Substitutions in a nanobody designed against a Nocardioides DUF3263 protein

The starting design is a nanobody (VHH) modelled against a helical patch and the N-terminal tail of a DUF3263 domain-containing protein from Nocardioides. All structures and outcomes here are computed, not measured. Residues are numbered sequentially along each chain, without an antibody numbering scheme.

Target: MPPTHADSGLTDVELDMLEFERAWFKYAGAKETQVHDRFGISSVRYYQQLKALIDRPEAMAADPMLVRRLLRLRERQRLHRSTGSRSSARQDH

Starting design: QVQLVESGGGLVQAGGSLRLSCAASGFTFEYSASYWYRQAPGKEREWVAAIRGFGGTTRYADSVKGRFTISRDNAKNTVYLQMNSLKPEDTAVYYCNVVKYRGLYPADEYWGQGTQVTVSA

The predicted pose of the binder on its target:
């Protein structure tokens, strides 16, 4: 019974996750709280799913600027983790 | 406990308008995907409209594009379907459907009991 996905080939909730990354800061509450309210999962699970989503060609097609930015942030996070650095202030504001 | 209650159905002449409401308790629409479906006698239930995301992005079935508008009022915890230029083929029971997610997966799905819309020629 779920509705068909948009022309992008993504489900409604996949599009919602991209839109959330684009605009979460416009709404009240810490991002972690909004993630729990919106998606019903922990931040750890949320970012695991986001990372998988932004690797898909359909995500790049839907919002290329956002997806390229998120991929760059993930690569910086990977480099910091390999040097023992902790991620800090990589959230979009 | 989640409840969805549709209202606003009725009898209207072709060319007329109706506004359906779907009021929720037990959750907020702001962060869920909400849908309208309809089922005419002897037919399968069909999707009509969707509103999703915190930004309220909308989608419509081809048969209703330009005539129907889905909207959401987060303060009233209500989703609406404004139906204009109604045709006899729009006659159906209209159902509100809300999907809450667990990450990228649907976890909870809620349906209202439906409201009858009858469009006379």
């Amino acid at each position: 019974m779920p509705p068909t996905h948009a022309d992008s080939g993504l489900t409604d909730v996949e599009l919602d996750m991209l839109e959330f990354e684009r605009a979460w800061f416009k709404y009240a509450g810490a991002k972690e709280t909004q993630v729990h309210d919106r998606f019903g999962i922990s931040s750890v699970r949320y970012y695991q799913q986001l990372k998988a989503l932004i690797d898909r060609p359909e995500a790049m097609a839907a919002d290329p600027m956002l997806v390229r930015r998120l991929l760059r942030l993930r690569e910086r996070q990977r480099l910091h983790r390999s040097t023992g650095s902790r991620s800090s202030a990589r959230q979009d504001h | 406990q989640v409840q969805l209650v549709e209202s606003g159905g009725g009898l209207v002449q072709a060319g007329g308008s109706l506004r359906l409401s779907c009021a929720a308790s037990g959750f907020t629409f702001e962060y869920s995907a909400s849908y309208w479906y309809r089922q005419a006698p002897g037919k399968e239930r069909e999707w009509v409209a969707a509103i999703r995301g915190f930004g309220g992005t909308t989608r419509y079935a081809d048969s209703v594009k330009g005539r129907f508008t889905i909207s959401r009022d987060n303060a009233k915890n209500t989703v609406y379907l404004q139906m204009n230029s109604l045709k006899p083929e729009d006659t159906a029971v209209y159902y509100c459907n809300v999907v809450k997610y667990r990450g990228l997966y649907p976890a909870d799905e809620y349906w209202g009991q439906g409201t009858q819309v009858t469009v006379s020629a």

The binder's CDR2 lies along the target helix bearing Asp12, Asp16 and Glu19. CDR1 reaches target Asp37 and Arg38, CDR3 meets Val13, Phe39 and Gln49, and the framework touches the tail. Each candidate is built on and compared with the working design, the best so far. Substitutions always refer to the binder.

Arg52→Thr in CDR2, compared with the starting design, produces much looser predicted binding. Arginine packs against target Asp12, Leu15 and Asp16 and forms salt bridges with Asp12, Asp16 and Glu19. Short, neutral threonine probably cannot serve this acidic surface, and the candidate has no reliable placement.

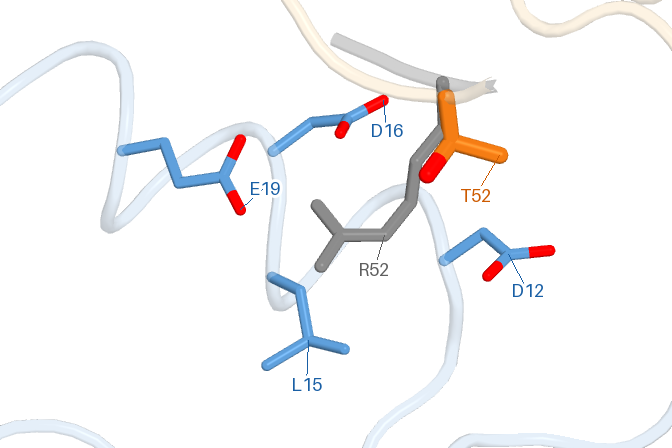
Arg52→Thr overlaid near target Asp12, Leu15, Asp16 and Glu19, with the old side chain gray, the new one orange and target residues blue. Each close-up shows one of several predicted models, with close polar atoms joined by dashes; a bond that most other predictions lack is treated as absent in the text.

The binder is altered by Gly103→Met in CDR3. Its predicted grip is thereby greatly loosened. Glycine makes a backbone-to-backbone hydrogen bond with target Phe39, a close approach that may leave no room for a side chain. The methionine variant finds no dependable position.

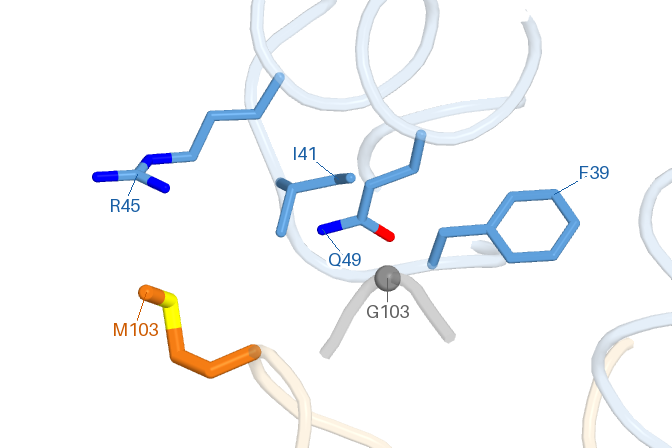
Gly103→Met overlaid near target Phe39, Ile41, Arg45 and Gln49.

In the Tyr31→Asn variant, the modelled bond with the target is stronger than in the working design. In CDR1, tyrosine's packing on target Asp37 and Arg38 gives way to a backbone hydrogen bond with Arg38 and packing on Phe39. Binder Tyr105 also gains contact with target Gln49. The smaller residue may let the loop settle closer. This becomes the working design.

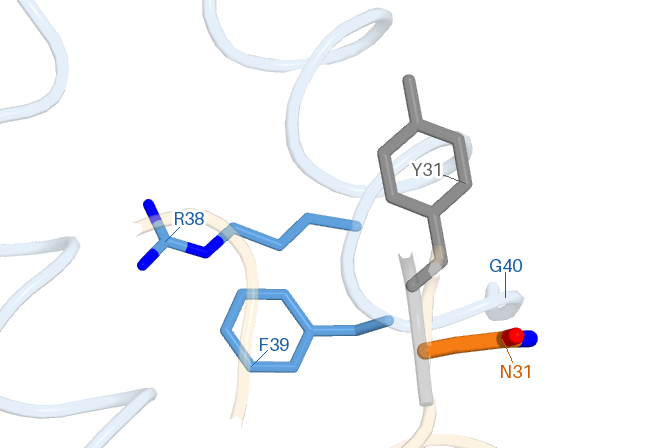
Tyr31→Asn overlaid near target Arg38, Phe39 and Gly40.

Phe54→Ile in CDR2 produces far looser predicted binding. The phenylalanine ring rests against target Tyr27 and Arg38, whereas the isoleucine variant cannot be placed with confidence. In this setting, the shorter, branched side chain may not replace that flat surface.

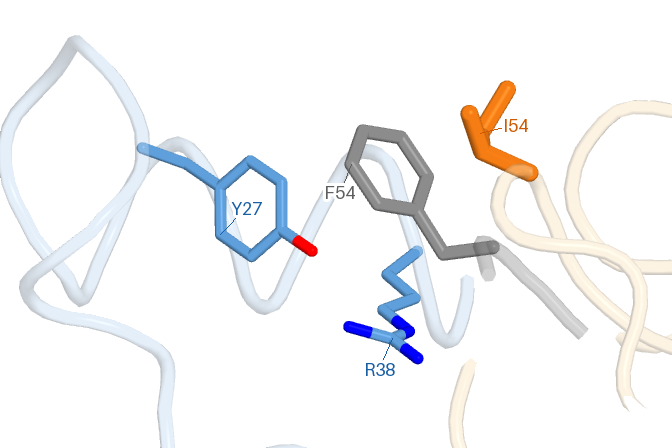
Phe54→Ile overlaid near target Tyr27 and Arg38.

The binder is altered by Arg59→Leu/Tyr101→Phe/Gly103→Ser, and its computed grip loosens sharply. Arg59 in CDR2 pairs with target Asp12, hydrogen-bonds to the Pro3 backbone and packs on His5, while Tyr101 in CDR3 lies against Val13. The candidate removes a charge and a hydroxyl and adds a side chain at 103. Its placement is uncertain, and the effects cannot be separated.

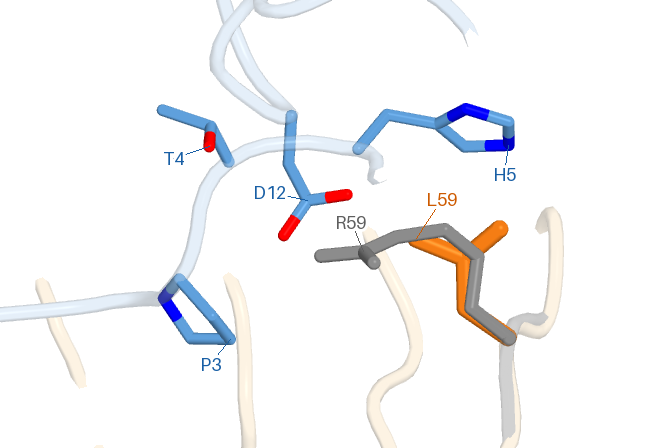
Arg59→Leu overlaid near target Pro3, Thr4, His5 and Asp12.

In the Arg102→Leu variant, the predicted bond is much weaker. This CDR3 arginine only grazes target Phe39, Gly40, Ile41 and Gln49, so its contacts do not explain why the leucine variant lacks a settled position.

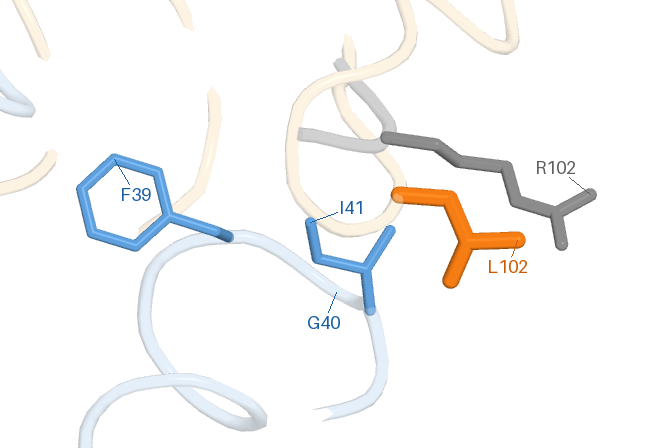
Arg102→Leu overlaid near target Phe39, Gly40 and Ile41.

Gly55→Glu/Leu104→Ile produces much looser modelled binding. Gly55 in CDR2 just brushes target Arg38. Leu104 in CDR3 nests among Val13, Glu14, Met17, Gln49 and Leu53, and its backbone hydrogen-bonds to Gln49. No convincing complex emerges. Isoleucine's branching may fit poorly, or glutamate may be repelled by the acidic helix.

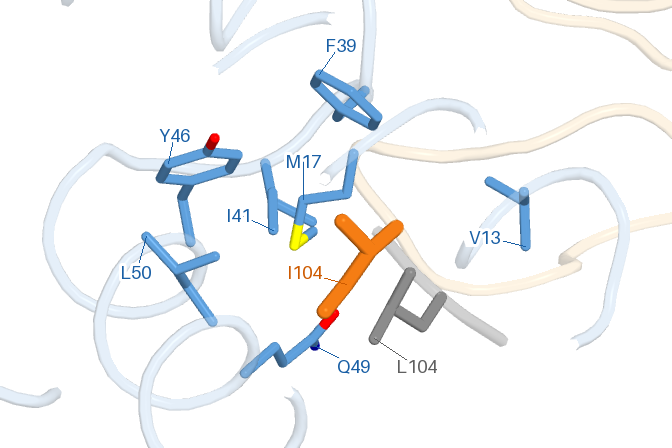
Leu104→Ile overlaid near target Val13, Met17, Phe39, Ile41, Tyr46, Gln49 and Leu50.

The binder is altered by Tyr35→Leu/Gly103→Ser. Its expected grip is greatly loosened. Tyr35 in CDR1 packs on target Pro2 and hydrogen-bonds to Asp12, which leucine's side chain cannot do. Serine may also crowd the approach to Phe39. Either could account for the unresolved placement.

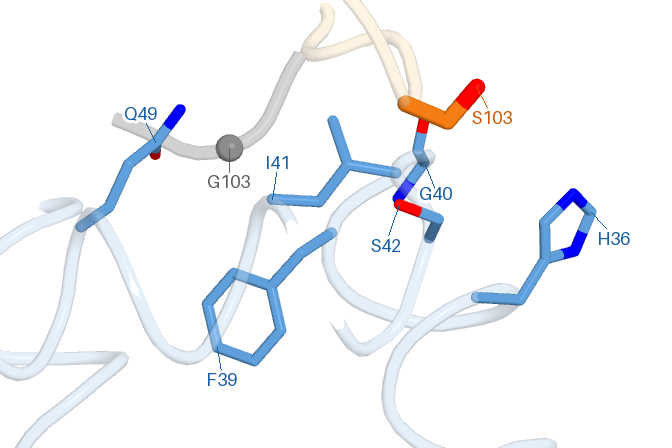
Gly103→Ser overlaid near target His36, Phe39, Gly40, Ile41, Ser42 and Gln49.

In the Arg59→His/Leu104→Ala variant, the predicted bond is far weaker. Histidine is shorter than arginine and mostly neutral, a poor partner for target Asp12. Alanine offers little to the largely hydrophobic patch around Val13, Met17 and Leu53. Both may contribute, and the binder has no reliable position.

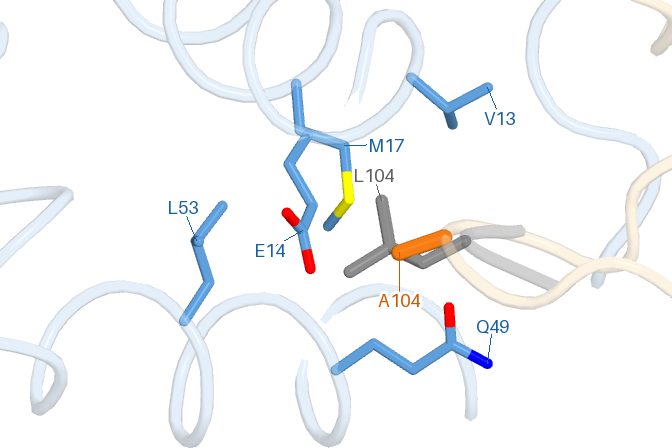
Leu104→Ala with target Val13, Glu14, Met17, Gln49 and Leu53.

Ala33→Ser in CDR1 produces tighter predicted binding. Alanine has no consistent target contact, while serine lightly touches Asp12. A hydroxyl plausibly suits the carboxylate's surroundings, although so faint a contact is only a partial explanation. The substitution is carried forward.

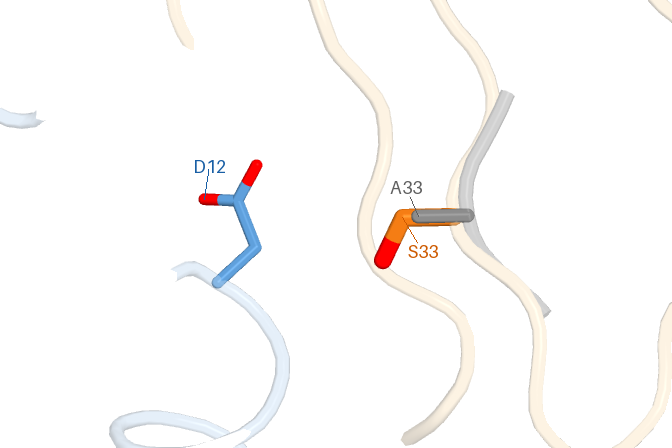
Ala33→Ser with target Asp12.

The binder is altered by Arg52→Ser/Gly55→Asp/Gly103→Phe, and its modelled grip is much loosened. The candidate gives up arginine's salt bridge with target Asp16, adds an acid at a CDR2 position that makes no steady contact, and puts a bulky ring where the backbone meets Phe39. It cannot be placed dependably, and no single cause stands out.

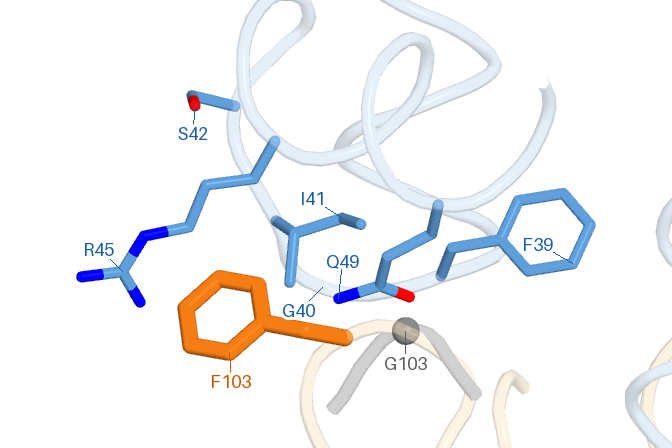
Gly103→Phe overlaid near target Phe39, Gly40, Ile41, Ser42, Arg45 and Gln49.

In the Phe29→Ile/Asn31→Tyr variant, the predicted bond is stronger. Within CDR1, position 29 stays clear of the target, and the restored Tyr31 trades packing on Phe39 for packing on Asp37 and Arg38. Binder Glu30 gains a salt bridge with target Arg38. Since asparagine was favored earlier, the preference at 31 may depend on its neighbors. Both substitutions enter the working design.

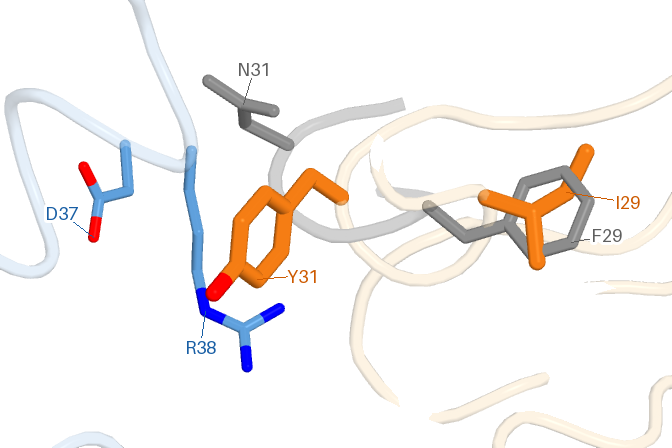
Phe29→Ile/Asn31→Tyr overlaid near target Asp37 and Arg38.

Thr57→Ser in CDR2 produces roughly equivalent predicted binding. Neither residue engages the target steadily, so the lost methyl group seems to matter little. The working design keeps threonine.

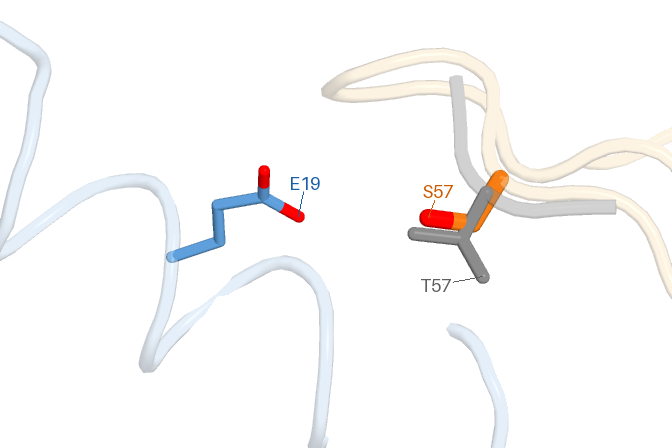
Thr57→Ser with target Glu19.

The binder is altered by Phe54→Ile/Gly56→Ser/Pro106→Thr. Its computed grip is thereby tightened. Phe54 by now touches target Asp16, Glu19, Phe20, Ala23, Tyr27 and Arg38. Isoleucine packs on Asp16, Arg38 and Phe39 and keeps the backbone hydrogen bond to Asp16. Positions 56 in CDR2 and 106 in CDR3 make no steady contact before or after.

New hydrogen bonds join binder Tyr101 and the Gly55 backbone to target Asp16, and Tyr31 to Arg38, while the Glu30 salt bridge and Arg59's packing on His5 disappear. Phe54→Ile alone fared badly earlier, so its companions or the intervening CDR1 changes may reshape the loops to suit it. All three substitutions are carried forward.

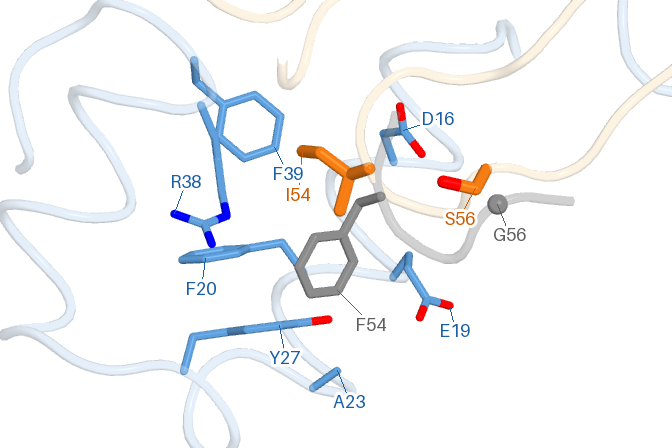
Phe54→Ile/Gly56→Ser with target Asp16, Glu19, Phe20, Ala23, Tyr27, Arg38 and Phe39.

In the Tyr31→Val/Arg52→Lys variant, the predicted bond is much weaker. Valine still packs on target Arg38 but loses the hydrogen bond and the Asp37 contact. Lysine keeps the Asp16 salt bridge without arginine's packing along the helix. The binder shifts, Trp47 leaves target Pro2, and the Gly53 and Ile54 backbones release Asp16. Charge alone may be insufficient at 52, though valine could share the responsibility.

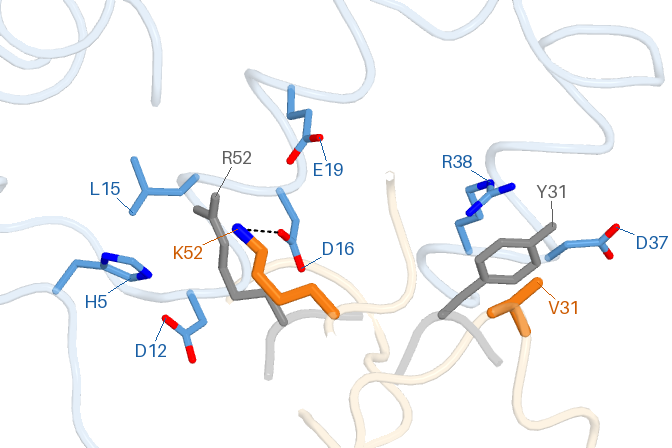
Tyr31→Val/Arg52→Lys with target His5, Asp12, Leu15, Asp16, Glu19, Asp37 and Arg38.

Arg52→Ile produces far looser modelled binding. Isoleucine packs only on target Asp12, and the salt bridge is gone. Binder Arg59 regains target His5, but Gly53 loses its hydrogen bond to Asp16, Ile54 its packing there, and Tyr31 its hydrogen bond to Arg38. Arginine appears to hold the surrounding contacts in place.

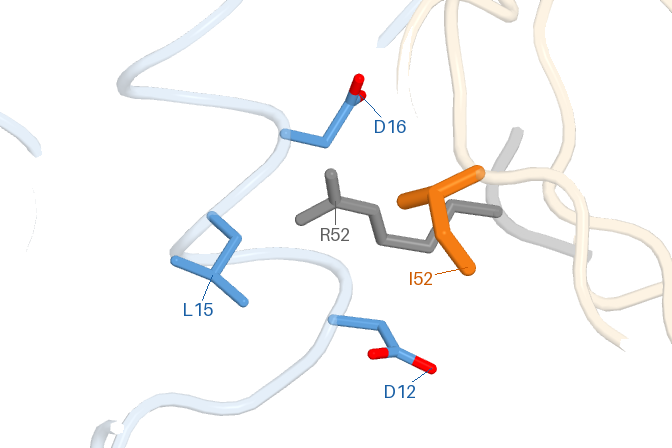
Arg52→Ile with target Asp12, Leu15 and Asp16.

The binder is altered by Gly103→Asn/Leu104→Thr, and its predicted grip loosens greatly. Asparagine may obstruct the backbone pairing with target Phe39, and small, polar threonine is unlikely to cover Val13, Met17 and Leu53 as leucine does. No credible placement remains.

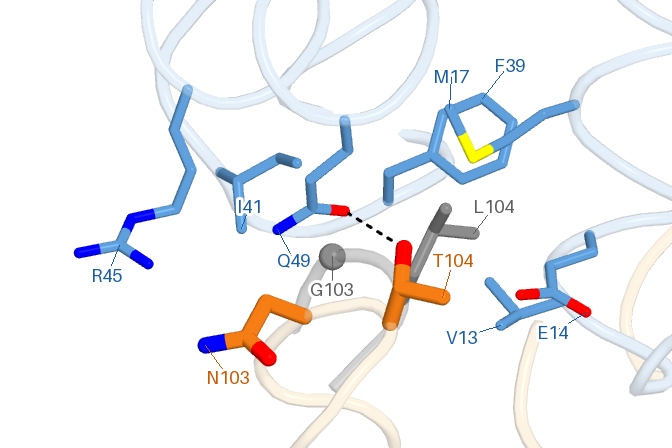
Gly103→Asn/Leu104→Thr with target Val13, Glu14, Met17, Phe39, Ile41, Arg45 and Gln49.

The best design overall carries Phe29→Ile/Ala33→Ser/Phe54→Ile/Gly56→Ser/Pro106→Thr. It is predicted to bind far better than the starting design, with a confidently modelled interface.

Final design: QVQLVESGGGLVQAGGSLRLSCAASGFTIEYSSSYWYRQAPGKEREWVAAIRGIGSTTRYADSVKGRFTISRDNAKNTVYLQMNSLKPEDTAVYYCNVVKYRGLYTADEYWGQGTQVTVSA

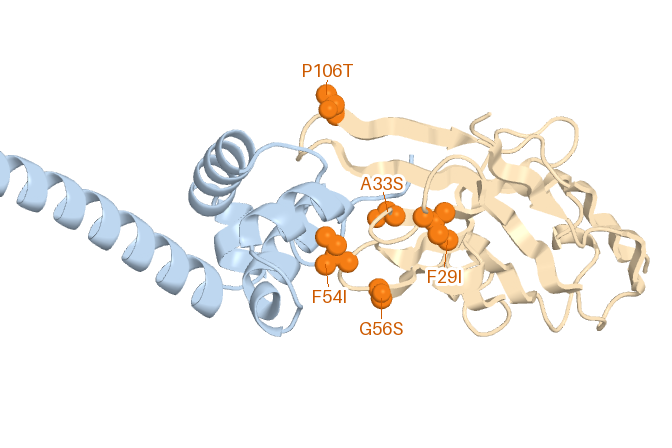
The final complex, with the target pale blue, the binder pale orange and side chains that differ from the start as orange spheres.

The predictions favor a binder that meets target Asp12 and Asp16 with positive charge and hydrogen-bond donors. Arginine at 52 has the clearest support, joined by Arg59, Tyr35, Tyr101, a small polar Ser33 and the backbone of residues 53 to 55. In CDR3, they favor glycine at 103 against target Phe39, arginine at 102, and leucine at 104 in the patch around Val13, Met17 and Leu53, although 104 was only varied in combination. Framework Tyr37 and Trp47 hold the target's tail but were never varied.

Near target Arg38 the preference depends on context, with tyrosine or asparagine at 31 and phenylalanine or isoleucine at 54. The predictions argue against short or hydrophobic replacements for Arg52 and against side chains at 103. More tentatively, they disfavor acids at 55 and the replacements tried at 35, 59 and 104.